The target is the DUF7344 domain-containing protein from Natronomonas salina, and the binder is an antibody Fv, with residues numbered sequentially along each chain.

Target sequence: MARVDYLDEILHALADQQRRYALYYLQEADDEVDVESLVRQVDAWTTGKPVADLTDDELQPLLVEFRHNHLEALREAGCIEYDERSGVVRYRDPPRILEAVLNVLAPIEHPERN

Starting antibody, heavy chain and light chain: VH: QVQLVQSGAEVKKPGASVKVSCKASGYKSKVKYISWVRQAPGQGIEWMGWIDLEDGETNYAQKVQGRVTMTTDRSTSTAYMDLRSLRSDDTAVYYCARLRMVDYYGTLGYLSLSVWGQGTTVTVSS VL: DVVMTQSPLSLPVTLGQPASISCRSSQSLVDKHGFNDLNWFQQRPGQSPRRLIYKAYVLSSGVPDRFSGSGSGTDFTLKISRVEAEDVGFYYCMQGTQFPLTFGGGTKVEIK

Every structure and every verdict below is computed by structure prediction; none has been measured.

### Candidate 1: heavy-chain D103Y, light-chain K55R

The starting design is the first incumbent, and this candidate gives it two replacements, heavy-chain D103Y and light-chain K55R. Together they are expected to hurt, by a plain margin, so the incumbent stays. In the incumbent, light-chain Lys55 forms a salt bridge with the target's Glu28 and a hydrogen bond to its His110, while heavy-chain Asp103 only grazes the target's Asn103. The model settles on no reliable placement for the new side chains. Arg keeps the positive charge of Lys, so lost charge cannot be the explanation at position 55, and the pair leaves open which replacement does the harm.

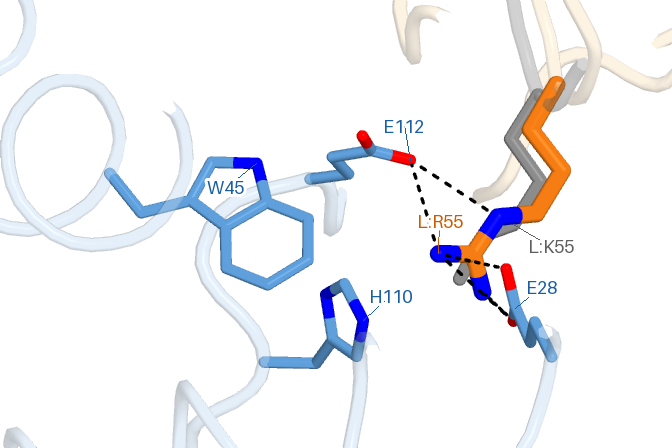
Light-chain K55R, with the old side chain in gray, the new one in orange and the target's Glu28, Trp45, His110 and Glu112 in blue. Only one of the repeated predictions is pictured each time, with dashes for its possible hydrogen bonds; the discussion ignores those that don't recur across predictions.

### Candidate 2: light-chain F35L, light-chain Y57L

Light-chain F35L and Y57L are tried together on the same incumbent. The predicted effect is strongly negative, and neither is kept. Phe35 lies in CDR-L1 against the target's His110, Glu112 and Arg113; Tyr57, in CDR-L2, has only a slight contact with Glu112. Leu is greasy like Phe but has no aromatic ring, which may be what this surface misses. The new pose is too uncertain to show what replaces the old contacts.

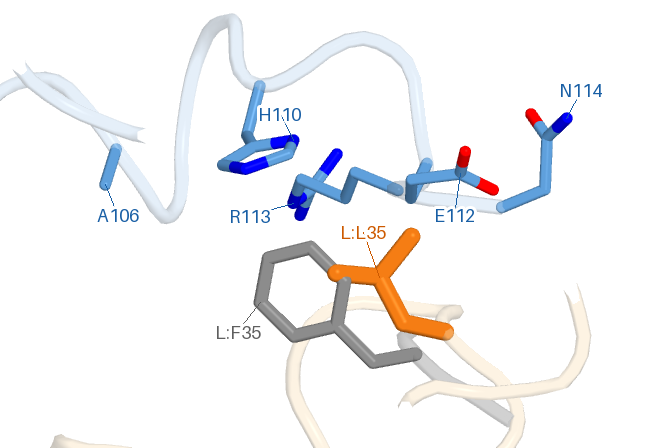
Light-chain F35L laid onto the earlier design's pose, with the target's Ala106, His110, Glu112, Arg113 and Asn114.

### Candidate 3: heavy-chain R100V, heavy-chain S114K, light-chain S61I

Three replacements arrive at once: heavy-chain R100V and S114K, and light-chain S61I. The candidate is expected to hurt badly, and the incumbent stands. Before the change, heavy-chain Arg100 reaches the target's backbone at Gln27 and Glu28 and forms a salt bridge with Asp30. Heavy-chain Ser114 also hydrogen-bonds to Asp30, and light-chain Ser61 uses its own backbone to bond Tyr25. Val has no charge to offer Asp30, a likely part of the loss, but the three changes cannot be separated.

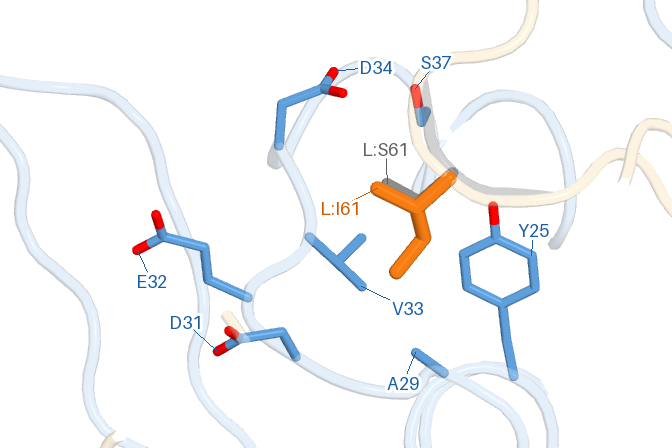
Light-chain S61I laid onto the earlier design's pose, with the target's Tyr25, Ala29, Asp31, Glu32, Val33, Asp34 and Ser37.

### Candidate 4: heavy-chain K28T, heavy-chain V31N

Both replacements here, K28T and V31N, fall in CDR-H1 of the heavy chain. They are expected to help by a large margin, and the pair becomes part of the new incumbent. Lys28 had sat against the target's Arg92; Thr28 touches Arg92 and Tyr91 only lightly. Position 31, idle as Val, now hydrogen-bonds to Asp30 as Asn. Removing a positive charge from beside Arg92 probably eases repulsion. The gain is not free: heavy-chain Arg100 loses its salt bridge with Asp30, while heavy-chain Tyr104 picks up the target's Asn103 and light-chain Val58 picks up Gln41.

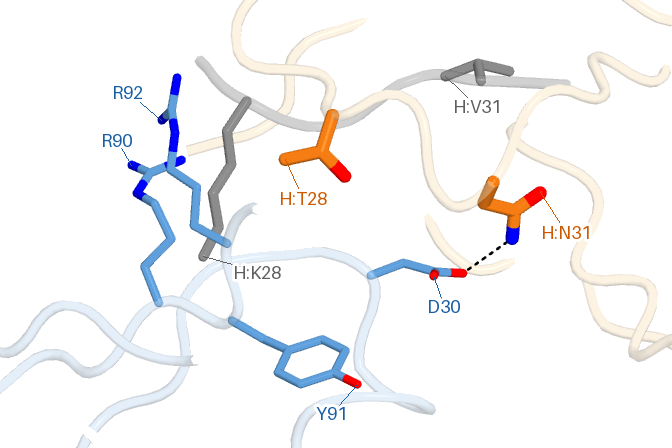
Heavy-chain K28T and V31N, with the target's Asp30, Arg90, Tyr91 and Arg92.

### Candidate 5: light-chain H33F, light-chain F35Y

Two neighbors in CDR-L1 of the light chain change, H33F and F35Y. The predicted effect is strongly negative, so the incumbent is unchanged. This time the new contacts can be read. Phe33 still rests on the target's Pro107, but its backbone hydrogen bond moves from Arg113 to His110. Tyr35 keeps His110 and Glu112 and loses Arg113. Nearby, light-chain Gly34 gives up its backbone pairing with Asn114. Tyr adds a polar hydroxyl to the Phe ring, which may suit this spot poorly, though the modest contact losses do not fully account for so large a drop.

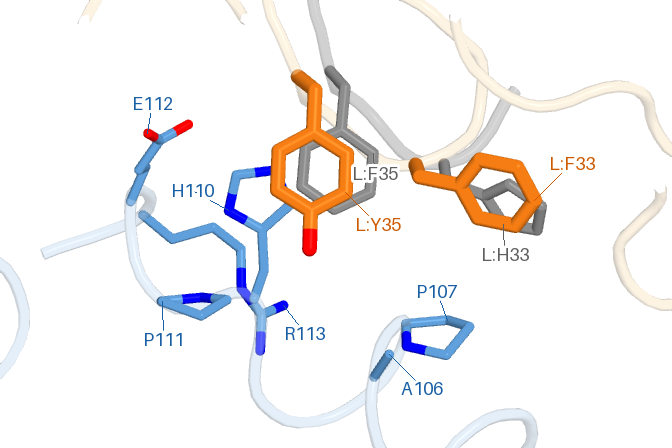
Light-chain H33F and F35Y, with the target's Ala106, Pro107, His110, Pro111, Glu112 and Arg113.

### Candidate 6: heavy-chain N31H, heavy-chain Y104L, light-chain V30N

This candidate combines heavy-chain N31H and Y104L with light-chain V30N. It is expected to hurt severely, and none of the three is carried forward. His31 loses the contact with the target's Asp30 that Asn31 had made. Tyr104, in CDR-H3, had rested on Asn103 and Pro107, whereas Leu104 merely brushes Gln27. Light-chain position 30 stays lightly placed by Asn114 either way, so it offers no visible reason. The smaller, ringless Leu probably covers less of the target than Tyr did, but the replacements are not tested apart.

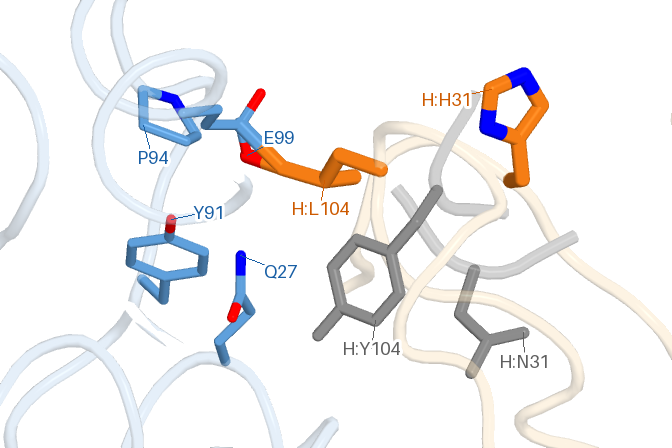
Heavy-chain Y104L and N31H, with the old binder laid onto the new pose and the target's Gln27, Tyr91, Pro94 and Glu99.

### Candidate 7: light-chain Y54L, light-chain S60A

Light-chain Y54L and S60A are the next replacements. The predicted effect is plainly positive, and both enter the incumbent. Leu54 still lies against the target's Glu28 but no longer hydrogen-bonds to it, and position 60 grazes Tyr25 before and after. Elsewhere the changes are mixed: light-chain Arg51 swaps a hydrogen bond to the backbone of Glu28 for packing on Ala29, and heavy-chain Ser114 gains one to the backbone of Asp30. These contacts do not clearly explain the improvement.

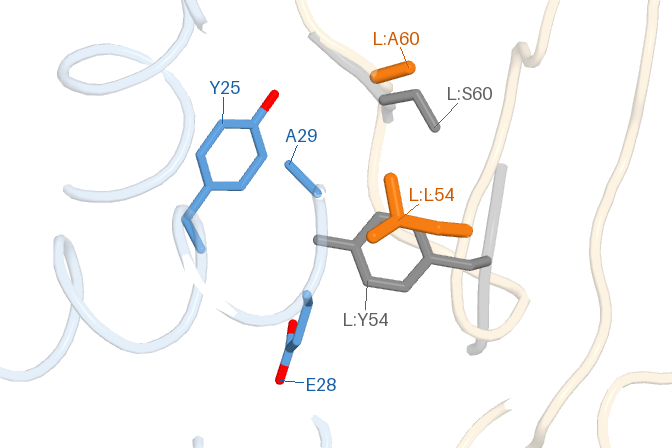
Light-chain Y54L and S60A, with the target's Tyr25, Glu28 and Ala29.

### Candidate 8: heavy-chain T58S, heavy-chain Y110E, light-chain Y57A

Heavy-chain T58S and Y110E join light-chain Y57A. The set is expected to help, again plainly, and becomes the incumbent. Little of this comes from the new side chains themselves. Heavy-chain position 58 has no steady contact in either form, Glu110 loses a slight touch on the target's Glu28, and Ala57 keeps only a trace of Tyr57's packing on Glu112. Meanwhile heavy-chain Val2 gains a backbone hydrogen bond to Asp31, and heavy-chain Asn31 loses its contact with Asp30. The contacts leave the cause unsettled.

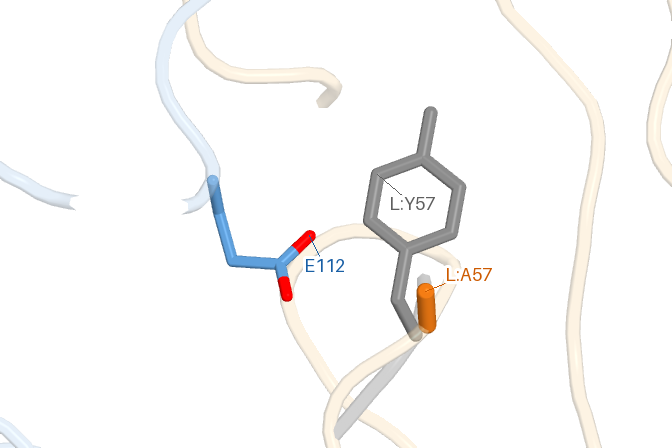
Light-chain Y57A, with the target's Glu112.

### Candidate 9: heavy-chain Y104I, light-chain S61E

Here heavy-chain Y104I is paired with light-chain S61E. The pair is expected to hurt by a wide margin and is dropped. In the incumbent, Tyr104 covers the target's Asn103 and Pro107. Ser61 is busier than it was at the start: its backbone bonds Tyr25, its side chain hydrogen-bonds to Asp34, and it packs on Val33. Glu is much larger than Ser and may not fit so close a contact, a reading that would also cover the earlier Ile. Neither new side chain is placed reliably.

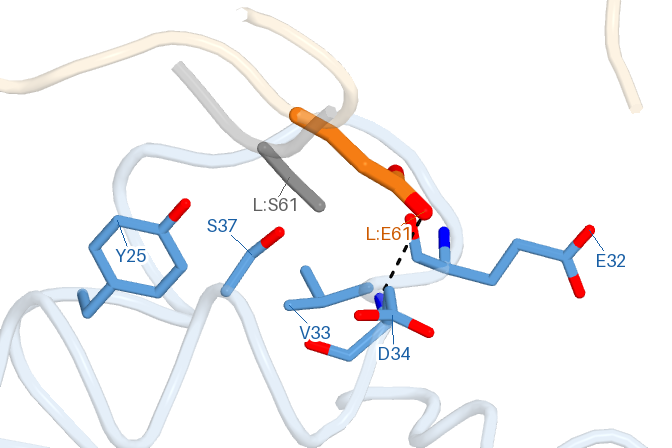
Light-chain S61E, with the target's Tyr25, Glu32, Val33, Asp34 and Ser37.

### Candidate 10: heavy-chain S114H, light-chain V58Q

The replacements are heavy-chain S114H and light-chain V58Q, and their predicted effect is strongly negative; the incumbent holds. Val58 nestles among the target's Tyr25, Gln41, Trp45 and Glu112, while Ser114 hydrogen-bonds to Asp30. Gln puts a longer, polar side chain where a compact, nonpolar one sat, a plausible source of trouble. His114 could contribute too, and the uncertain pose does not settle the matter.

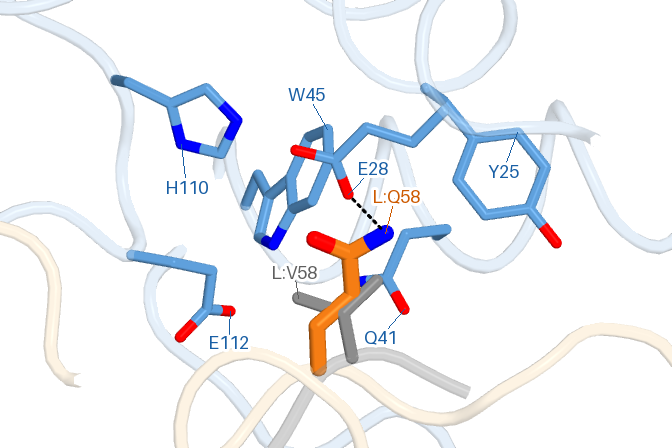
Light-chain V58Q, with the target's Tyr25, Glu28, Gln41, Trp45, His110 and Glu112.

### Candidate 11: light-chain F35Y, light-chain L54Y

Light-chain F35Y returns, now beside L54Y, which restores the starting residue at position 54. The candidate is expected to hurt greatly, and the incumbent keeps Phe35 and Leu54. Phe35 still faces the target's His110, Glu112 and Arg113, and Leu54 still lies on Glu28. F35Y has now appeared in two poor candidates with different partners, which hints that the added hydroxyl is unwelcome without proving it.

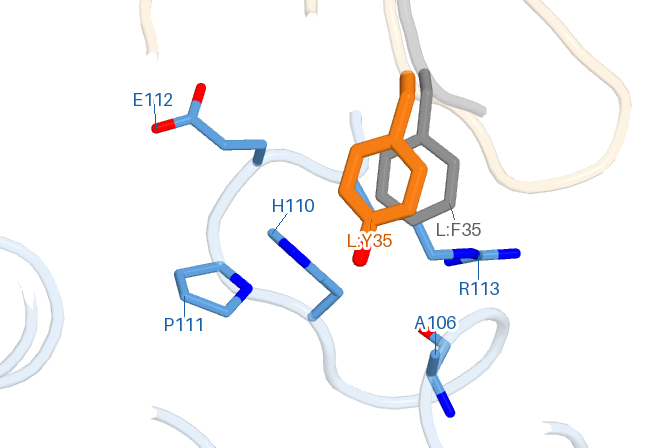
Light-chain F35Y laid onto the earlier design's pose, with the target's Ala106, His110, Pro111, Glu112 and Arg113.

### Candidate 12: light-chain G34Y, light-chain F35D, light-chain A57M

All three replacements are in the light chain: G34Y, F35D and A57M. Their combined effect is predicted to be strongly negative, and the incumbent remains. Gly34 pairs with the target's Asn114 through its backbone, Phe35 keeps its familiar place, and Ala57 has little contact with Glu112. Asp35 would trade an aromatic ring for a negative charge near Glu112, where repulsion is likely. The bulk of Tyr34 or Met57 may matter as well.

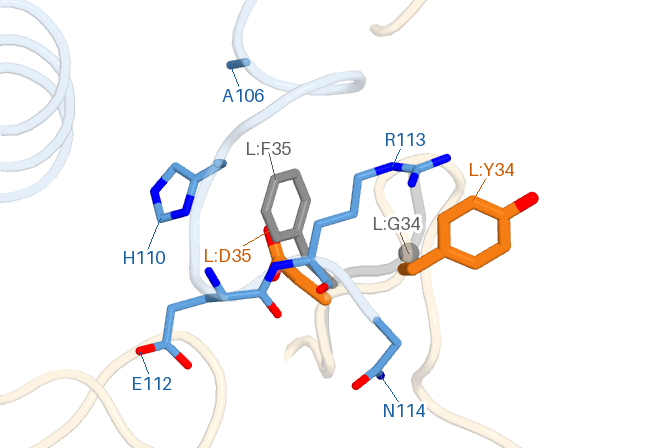
Light-chain F35D and G34Y laid onto the earlier design's pose, with the target's Ala106, His110, Glu112, Arg113 and Asn114.

### Candidate 13: heavy-chain R100N, heavy-chain Y104F

Two CDR-H3 positions of the heavy chain change, R100N and Y104F. Large harm is expected, and neither replacement is kept. Arg100 hydrogen-bonds to the backbone of the target's Gln27 and packs on Gln27, Glu28 and Asp30; Tyr104 rests on Asn103 and Pro107. Asn is shorter and uncharged, so it probably serves this acidic neighborhood less well. Phe104 keeps the ring and loses only the hydroxyl, but its own share of the damage is unknown.

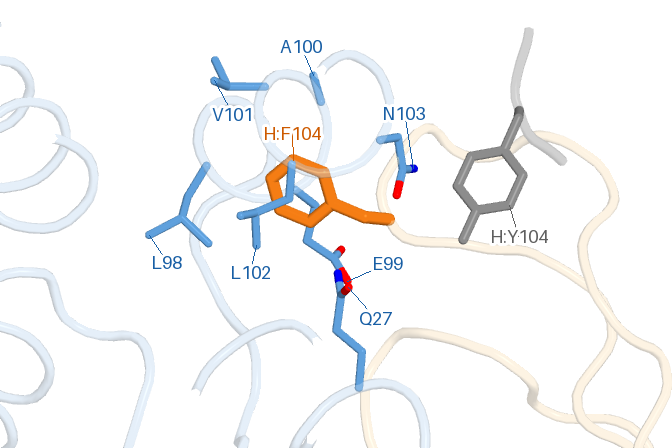
Heavy-chain Y104F laid onto the earlier design's pose, with the target's Gln27, Leu98, Glu99, Ala100, Val101, Leu102 and Asn103.

### Candidate 14: heavy-chain K30S, heavy-chain Y105F

Heavy-chain K30S and Y105F make up this candidate. The predicted effect is about neutral, so the incumbent stays by default. Tyr105 had hydrogen-bonded to the backbone of the target's Ala100 and packed on Val104; Phe105, which lacks the hydroxyl, holds no steady contact. Position 30 has none before or after. Heavy-chain Asn31 regains Asp30, while heavy-chain Tyr104 loses Asn103, so gains and losses may roughly cancel.

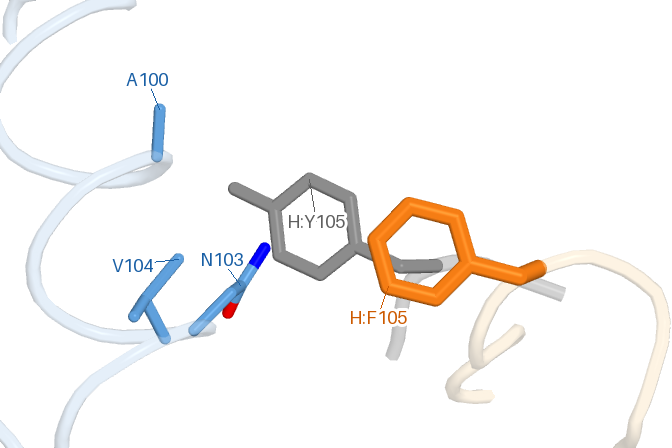
Heavy-chain Y105F, with the target's Ala100, Asn103 and Val104.

### Candidate 15: light-chain L54N, light-chain S61K

Light-chain L54N and S61K are tested together. They are expected to hurt badly, and the incumbent is retained. Leu54 packs on the target's Glu28, and Ser61 holds Tyr25, Val33 and Asp34. Lys carries a charge opposite to Asp34's, yet the candidate still fares poorly. With Ile, Glu and Lys all in losing company at position 61, size looks a likelier common problem than charge.

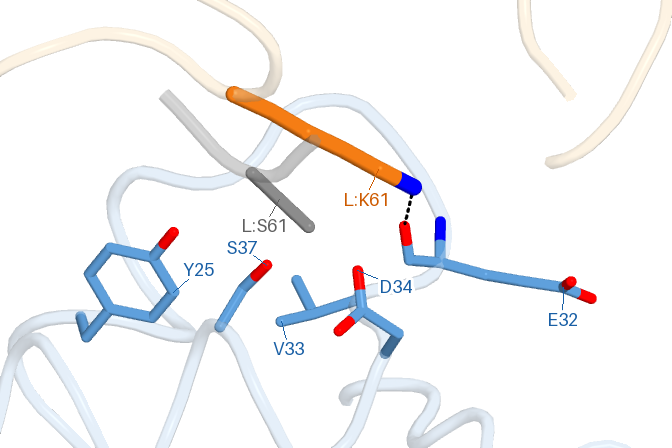
Light-chain S61K, with the target's Tyr25, Glu32, Val33, Asp34 and Ser37.

### Candidate 16: light-chain F35S, light-chain A57S, light-chain L59P

The light chain takes three replacements, F35S, A57S and L59P. The predicted effect is strongly negative, and the incumbent is untouched. Phe35 packs on the target's His110, Glu112 and Arg113, Ala57 barely reaches Glu112, and Leu59 bonds Tyr25 through its backbone. Small, polar Ser cannot replace the broad ring of Phe, which probably contributes. Pro59 may also disturb the backbone, and nothing here separates the two.

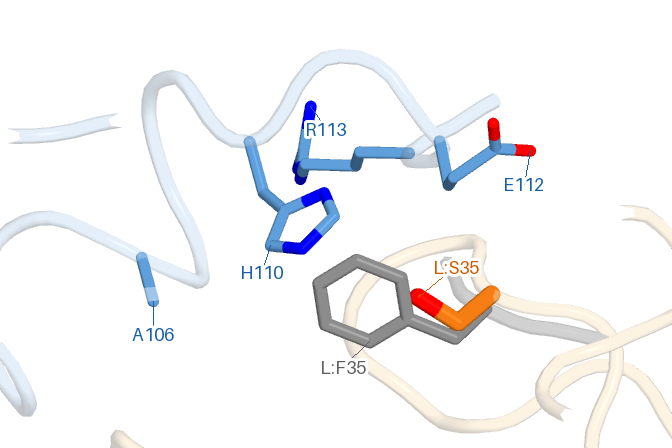
Light-chain F35S laid onto the earlier design's pose, with the target's Ala106, His110, Glu112 and Arg113.

### The overall best

The best design is the incumbent set by candidate 8. It carries heavy-chain K28T, V31N, T58S and Y110E and light-chain Y54L, S60A and Y57A, and is predicted to be far better than the start.

Final antibody, heavy chain and light chain: VH: QVQLVQSGAEVKKPGASVKVSCKASGYTSKNKYISWVRQAPGQGIEWMGWIDLEDGESNYAQKVQGRVTMTTDRSTSTAYMDLRSLRSDDTAVYYCARLRMVDYYGTLGELSLSVWGQGTTVTVSS VL: DVVMTQSPLSLPVTLGQPASISCRSSQSLVDKHGFNDLNWFQQRPGQSPRRLILKAAVLASGVPDRFSGSGSGTDFTLKISRVEAEDVGFYYCMQGTQFPLTFGGGTKVEIK

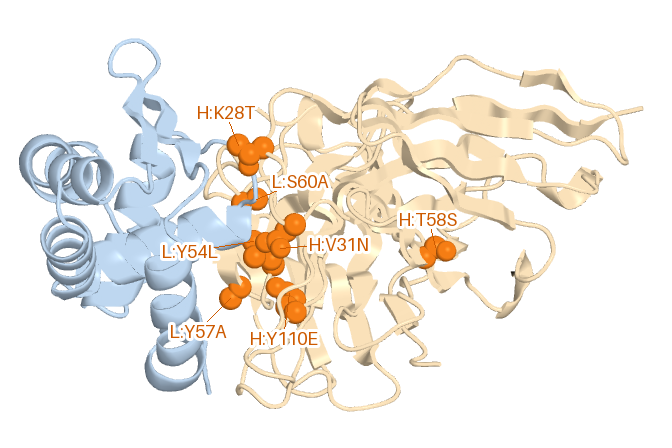
The whole final complex, with the target in pale blue, the binder in pale orange and the side chains that differ from the start as orange spheres.

### What this target wants from a binder

The predictions favor an aromatic Phe at light-chain 35, against the target's His110, Glu112 and Arg113. Leu, Tyr, Asp and Ser all appear there only in poor candidates, though always with partners. They also favor small Ser at light-chain 61, beside Tyr25, Val33 and Asp34, and compact, nonpolar Val at light-chain 58, by Tyr25 and Trp45.

On the heavy chain, the target's acidic stretch around Glu28 and Asp30 appears to suit Arg100, and Arg98 forms a salt bridge with Asp30 but is never varied. Ser114 also serves Asp30, and larger Lys and His both come in losing sets. Tyr104 seems worth keeping, since Leu, Ile and Phe all fare badly in company. Tyr105 looks more tolerant.

Light-chain Lys55 pairs with Glu28, and even Arg is doubtful there. Leu at light-chain 54 and Ala at light-chain 57 are accepted, but their separate value is untested. The advice on what to avoid is equally provisional: positive charge at heavy-chain 28 near Arg92, bulk at light-chain 61, and loss of the ring at light-chain 35.